The target was the fungal ubiquitin-conjugating enzyme E2 2.

Target sequence: MSTSARRRLMRDFKRMQTDPPAGVSASPVADNVMVWNAVIIGPADTPFEDGTFRLVMHFEEQYPNKPPGVKFISKMFHPNVYGTGELCLDILQNRWSPTYDVAAILTSIQSLLNDPNTSSPANVEASNLYKDNRREYIKRVRETVEKSWED

Starting minibinder sequence: SREAFARWIVRLLDKLRRDLAAARARGDTAEVERVQRKIRALVSVFRSFFGDLGEEARQVRAIFAEMDWPDDR

Backbone model:
């Protein structure tokens, strides 16, 4: 019997098939609609340009009343991404709304790439370089862009 | 649309094919390697989300087959 979470995820999948945000794609893994693979292509005119950043999303049966867990599989250098690949984004935490779907989540993550929150960083080194040595920050980010091509 | 994203990848691959030819013509081996890595990454992304069927998949295969890959997987 289909659960409400699974029915919502099928609607999210239909949106990703018919009207995805630019530069992103996502779909369930084989045999489990509660786990998705996603990719975000780094936007033009940002340090992340042309990166092929892969993510995994884990949904629970309370979705959409609870946000999914979202984790970068690709190696990232970003103020709001932990060394584990987990990301710190308010809509995935205390500002979650059941009206957000997979497309909205991926759009928000894509936007976060070029608009980091340095007030409470997940990666202090990246946050400090972003604020104090933007040139070195960009160099470090571009290293991860190139690394993403080898995933 | 999903087809729009697939077509966008095909257009980018076609541009990268031209970039590769230009880099080879000027003997820029570092740029050749960089463009090849981008192409491999985009083909990998395409296959992960669109598979091997349809017009865009045929175009991706055609672009990939035209390239001289020294060590392709």
């Amino acid at each position: 019997m289909s659960t409400s979470a699974r029915r919502r995820l099928m609607r999210d999948f239909k949106r990703m098939q018919t009207d995805p945000p630019a530069g992103v794609s996502a779909s369930p893994v084989a045999d489990n609609v509660m786990v998705w693979n996603a990719v975000i292509i780094g936007p033009a005119d940002t340090p992340f340009e042309d990166g092929t950043f892969r993510l995994v999303m884990h949904f629970e049966e309370q979705y959409p009343n609870k946000p999914p867990g979202v984790k970068f599989i690709s190696k990232m250098f970003h103020p709001n991404v932990y060394g584990t690949g987990e990301l710190c984004l308010d809509i995935l935490q205390n500002r979650w709304s059941p009206t957000y779907d997979v497309a909205a989540i991926l759009t928000s993550i894509q936007s976060l790439l070029n608009d980091p929150n340095t007030s409470s960083p997940a990666n202090v080194e990246a946050s400090n370089l972003y604020k104090d040595n933007r040139r070195e920050y960009i160099k470090r980010v571009r290293e991860t862009v190139e690394k993403s091509w080898e995933d | 649309s999903r087809e729009a994203f697939a077509r966008w990848i095909v257009r980018l691959l076609d541009k990268l094919r031209r970039d590769l030819a230009a880099a080879r013509a000027r003997g820029d081996t570092a740029e050749v390697e960089r463009v090849q890595r981008k192409i491999r990454a985009l083909v990998s992304v395409f296959r992960s989300f669109f598979g091997d069927l349809g017009e865009e998949a045929r175009q991706v295969r055609a672009i990939f087959a035209e390239m001289d890959w020294p060590d392709d997987r």

All structures and outcomes described here were computed predictions, and binding was never measured.

The first mutant changed binder valine 45, which rested against the target's Val39 and Thr52, to tyrosine. Predicted affinity was lower than that of the starting design. No reliable bound arrangement emerged, possibly because the ring was too large to fit between the binder's second helix and the target's strands.

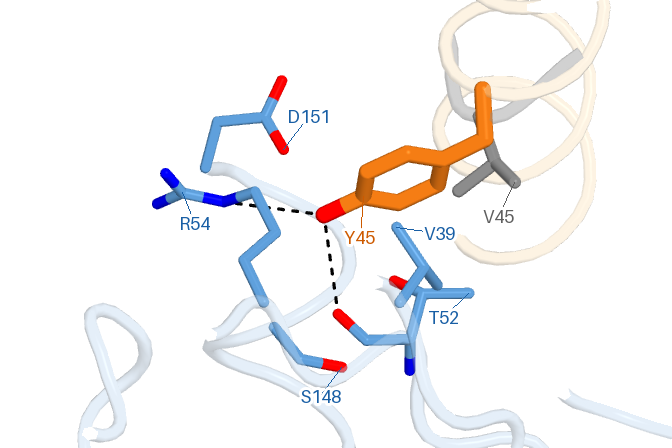
Valine 45 to tyrosine near target Val39, Thr52 and Arg54, with the old side chain gray, the new one orange and target residues blue. In every panel, a dashed line is a polar contact in that particular model; some don't hold up in repeat predictions, and the text doesn't count them.

The next mutant changed the same valine 45 to methionine. This was also predicted to be damaging, and the binder's placement was again uncertain. Since a flexible hydrophobic chain fared poorly too, the site probably suited the compact, branched shape of valine.

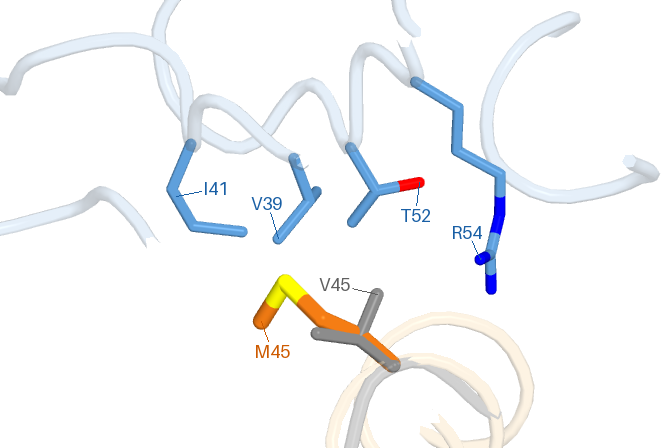
Valine 45 to methionine, superimposed on the earlier pose, with target Val39, Ile41, Thr52 and Arg54.

Three changes were then combined: arginine 2 to glutamine, alanine 41 to phenylalanine and serine 44 to glutamate. The original residues had, respectively, made a backbone hydrogen bond with target Gln17, touched target Trp149 and hydrogen-bonded to target Arg54. The mutant was a poorer predicted binder than the start. It had no dependable modelled complex, and the loss could not be assigned to any one change.

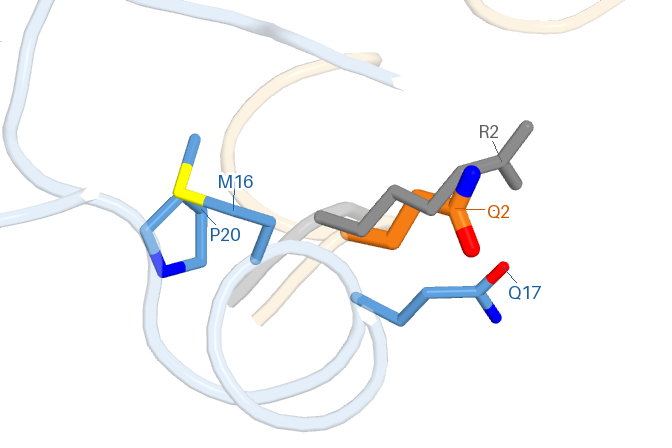
Arginine 2 to glutamine, overlaid on the earlier pose, beside target Met16, Gln17 and Pro20.

Arginine 37 to phenylalanine replaced a second-helix residue that formed a salt bridge with target Glu146 and lay against Trp149. Predicted affinity fell, and the new contacts could not be established. An uncharged ring was presumably a poor substitute beside this acidic stretch of target helix.

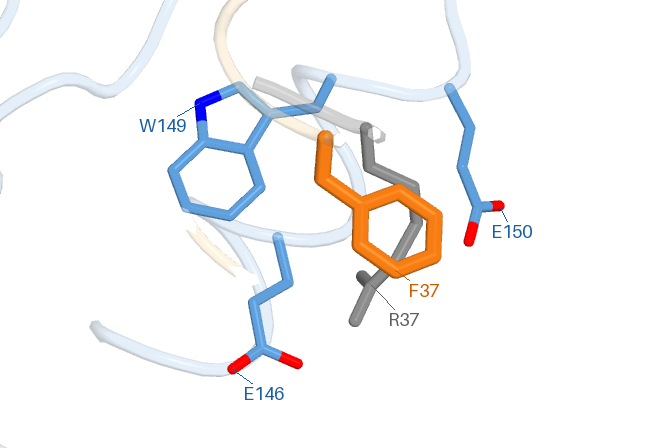
Arginine 37 to phenylalanine, with target Glu146, Trp149 and Glu150.

Phenylalanine 49 to alanine altered a residue that covered target Ser25, Ala26, Asn37, Ala38 and Val39. The change was predicted to be damaging and left the binding geometry unresolved. A methyl group probably could not span the strand surface as the ring had.

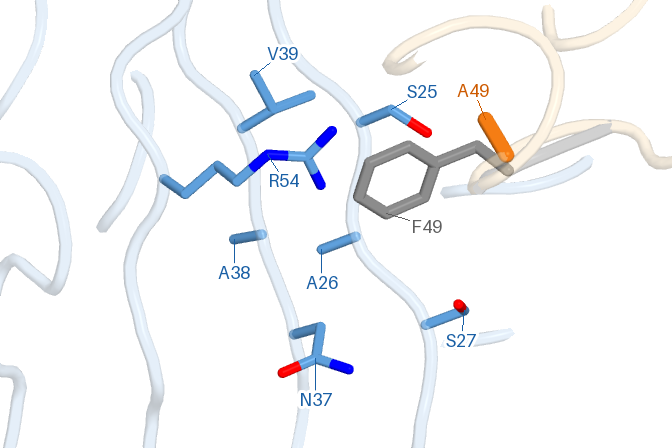
Phenylalanine 49 to alanine, placed on the earlier pose, near target Ser25, Ala26, Asn37 and Val39.

Still in the starting design, phenylalanine 5 was changed to tyrosine. This first-helix residue had lain over target Gly23, Val24, Ser25 and Ile41. Predicted affinity was far higher, and the mutant became the best design so far. Tyr5 contacted target Pro20, Gly23 and Val24 and hydrogen-bonded to Ser25 and the Val24 backbone, suggesting that its hydroxyl anchored the ring. Elsewhere, binder Arg37 gained a salt bridge with target Glu150, while binder Ser48 lost its hydrogen bond to target Arg54.

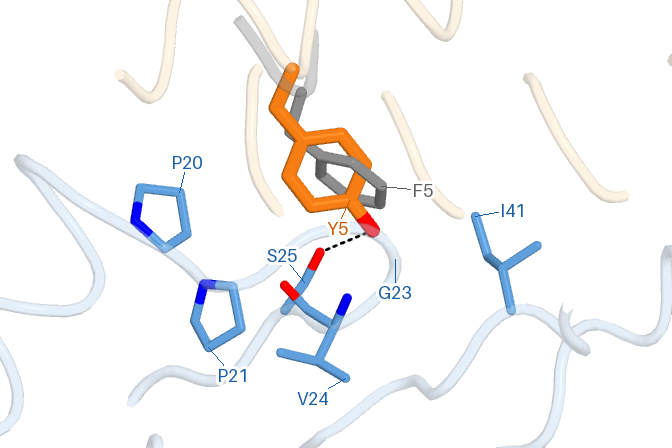
Phenylalanine 5 to tyrosine, with target Pro20, Gly23, Val24, Ser25 and Ile41.

To this design were added serine 1 to arginine, arginine 2 to glutamine and phenylalanine 49 to glutamine. Ser1 had only grazed target Thr18 and Pro20, Arg2 had hydrogen-bonded to target Gln17, and Phe49 had covered the target's strands around Ala26. The result was a far poorer predicted binder with no well-defined position on the target. Loss of the Phe49 ring was a plausible contributor, given the alanine mutant, but was not tested separately here.

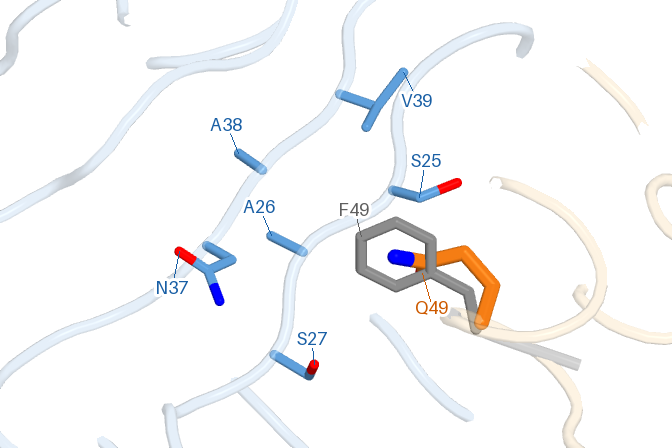
Phenylalanine 49 to glutamine, superimposed on the earlier pose, with target Ser25, Ala26, Ser27 and Val39.

Tryptophan 8 to tyrosine changed a first-helix residue that leaned on target Ile41. Predicted affinity was lower than for the best design so far. Tyr8 kept no consistent contact with the target, so the larger indole may have been needed to reach the isoleucine.

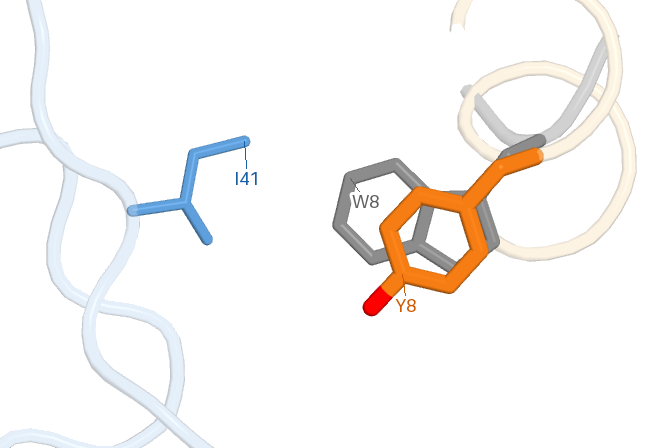
Tryptophan 8 to tyrosine beside target Ile41.

Alanine 41, which sat against target Trp149, was next changed to leucine. This was predicted to be severely damaging, and the binder could not be placed with confidence. The likeliest explanation was that the second helix approached the target too closely to admit a larger side chain.

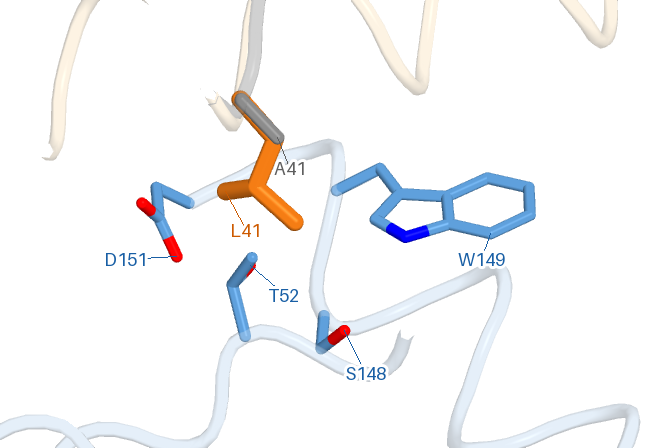
Alanine 41 to leucine, overlaid on the earlier pose, with target Thr52, Ser148, Trp149 and Asp151.

Another mutant combined arginine 34 to asparagine, lysine 38 to asparagine and alanine 41 to tyrosine. All the original residues touched target Trp149, and Arg34 and Lys38 formed salt bridges with target Glu146 and Asp50, respectively. Predicted affinity dropped sharply, and no trustworthy complex was obtained. Crowding at position 41, lost charge pairs or reduced cover of the tryptophan could each have contributed.

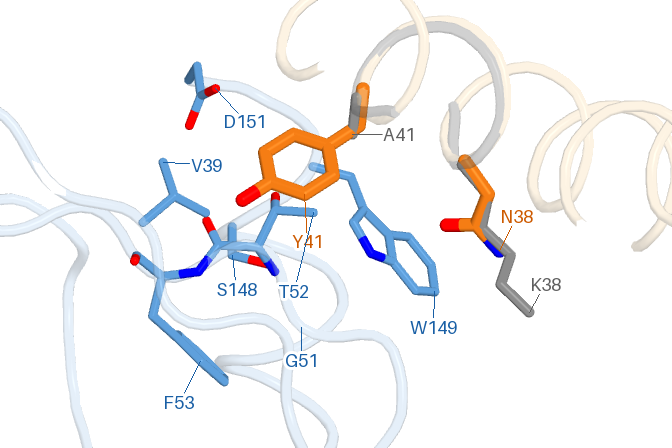
Alanine 41 to tyrosine and lysine 38 to asparagine, placed on the earlier pose, near target Thr52, Ser148 and Trp149.

Alanine 41 to glutamine, made alone, put a polar chain at the same contact with target Trp149. The mutant was a much poorer predicted binder, with an uncertain orientation. Because leucine and glutamine were both heavily penalized, size seemed to matter more than polarity.

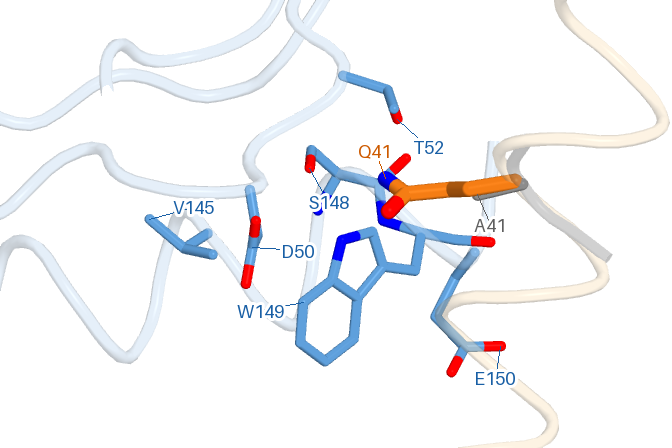
Alanine 41 to glutamine, superimposed on the earlier pose, with target Asp50, Thr52, Ser148 and Trp149.

Lysine 38 to histidine replaced the residue that paired with target Asp50 and lay along Trp149. The change was predicted to be highly advantageous and was carried forward alongside Tyr5. His38 touched both target residues without the salt bridge, so a compact ring may have fitted beside the tryptophan better than a flexible chain. Nearby, binder Arg34 gained packing against target Glu146, and binder Arg37 lost contact with Trp149.

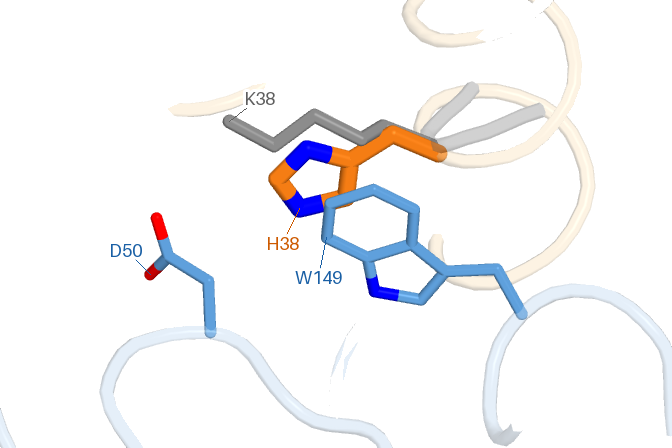
Lysine 38 to histidine, with target Asp50 and Trp149.

The following mutant carried tyrosine 5 to leucine, serine 48 to glutamate and glycine 54 to glutamate. Tyr5 had touched target Pro20, Gly23, Val24 and Ile41 and hydrogen-bonded to Ser25, whereas binder Ser48 and Gly54 had no stable target contacts. Predicted affinity was higher, and all three changes were kept. Leu5 retained contact with Gly23 and Val24 but lacked the hydrogen bond, and Glu54, in the third helix, still had no steady partner. Glu48 formed a salt bridge with target Arg54 and a hydrogen bond to target Asn37, while binder Ser44 regained its hydrogen bond to Arg54. These polar contacts may have outweighed the loss of the tyrosine hydroxyl, although no mutant isolated their effect.

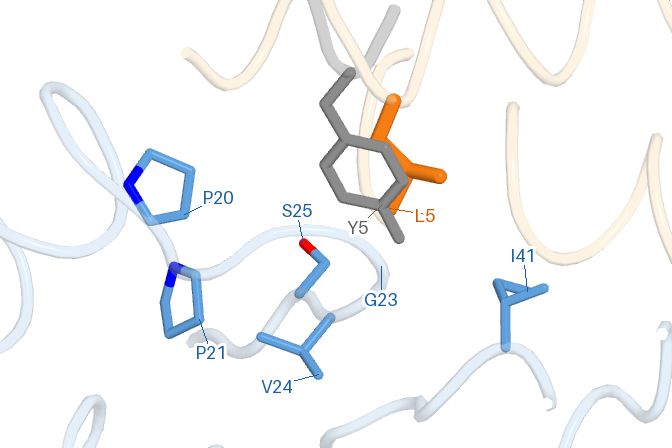
Tyrosine 5 to leucine, with target Pro20, Gly23, Val24, Ser25 and Ile41.

Arginine 2, now resting against target Gln17, was then changed to glutamine on its own. The mutant was a poorer predicted binder than the best design so far. Gln2 only brushed target Gln17 and Pro20, suggesting that the length of arginine helped maintain this contact.

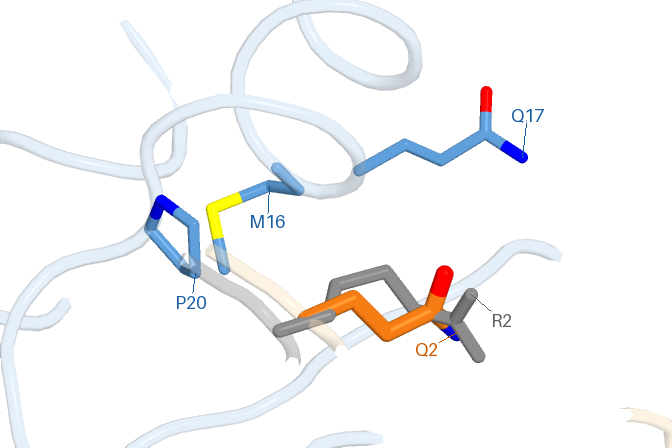
Arginine 2 to glutamine beside target Met16, Gln17 and Pro20.

Leucine 12 to lysine altered a first-helix residue that made only glancing contact with target Asp50. This was predicted to be advantageous, and the change was retained. Lys12 formed a salt bridge with Asp50, probably supplying the charge partner that the aspartate had lost when binder Lys38 was replaced. Binder Arg34 also gained a salt bridge with target Glu146.

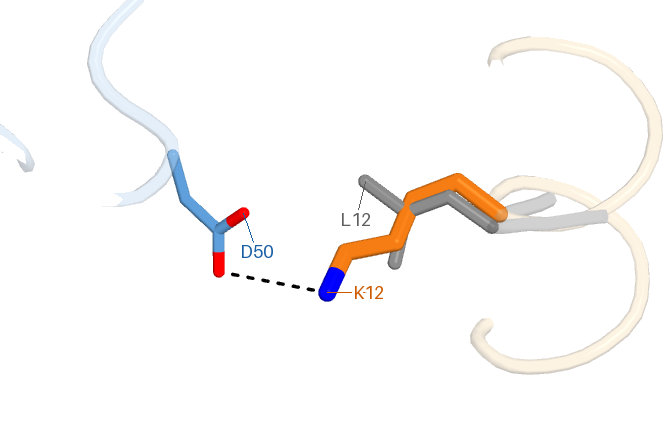
Leucine 12 to lysine beside target Asp50.

Histidine 38 to phenylalanine exchanged the ring lying against target Asp50 and Trp149. The change was predicted to be tolerated, with about the same modelled affinity, and histidine was kept. Phe38 touched the same residues, and binder Arg37 recovered its contact with Trp149. The similar outcomes suggested that a flat ring mattered more here than the polar atoms of histidine.

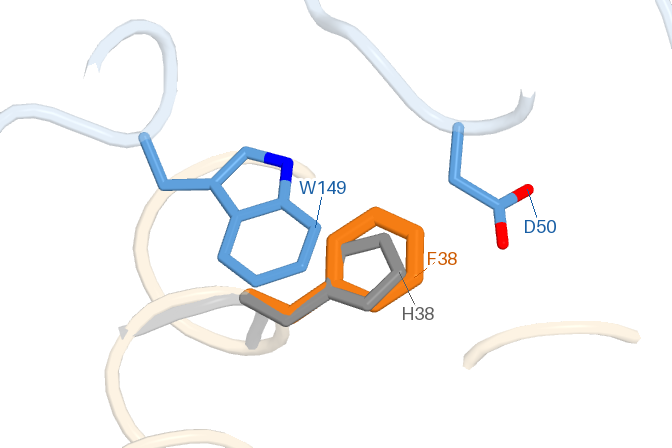
Histidine 38 to phenylalanine, with target Asp50 and Trp149.

The best design overall differed from the start in carrying Leu5, Lys12, His38, Glu48 and Glu54. It was a far better predicted binder, and its interface was modelled with confidence.

Final sequence: SREALARWIVRKLDKLRRDLAAARARGDTAEVERVQRHIRALVSVFREFFGDLEEEARQVRAIFAEMDWPDDR

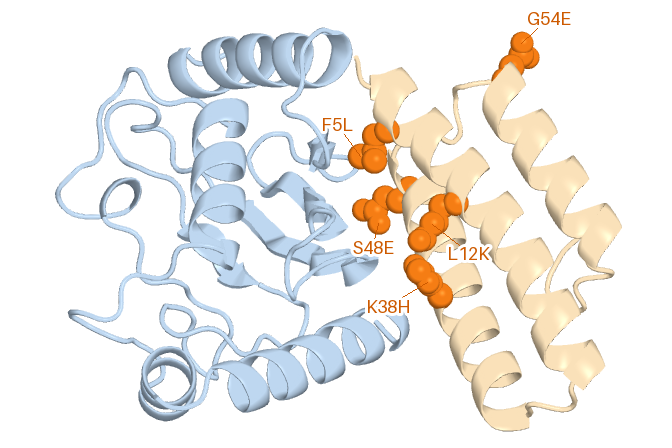
The whole final complex, with the target pale blue, the binder pale orange and side chains that differ from the start as orange spheres.

Taken together, the predictions favored a binder that covered the target's strands with closely fitting hydrophobic side chains: a compact Val45 on target Val39 and Thr52, an aromatic Phe49 across the patch around Ala26 and Val39, and a large Trp8 on Ile41. At binder position 5, tyrosine was strongly preferred to phenylalanine, while leucine was assessed only alongside other changes. Against target Trp149, the predictions favored a small alanine at position 41 and a ring, either histidine or phenylalanine, at position 38.

Around this core, the preferred design paired binder Lys12, Arg34 and Arg37 with target Asp50, Glu146 and Glu150, respectively. It also set binder Ser44 and Glu48 against target Arg54, and the long Arg2 against target Gln17. The predictions argued against enlarging binder positions 41 or 45, shrinking or removing the rings at 8 and 49, shortening Arg2, or trading the charge of Arg37 for a hydrophobic ring.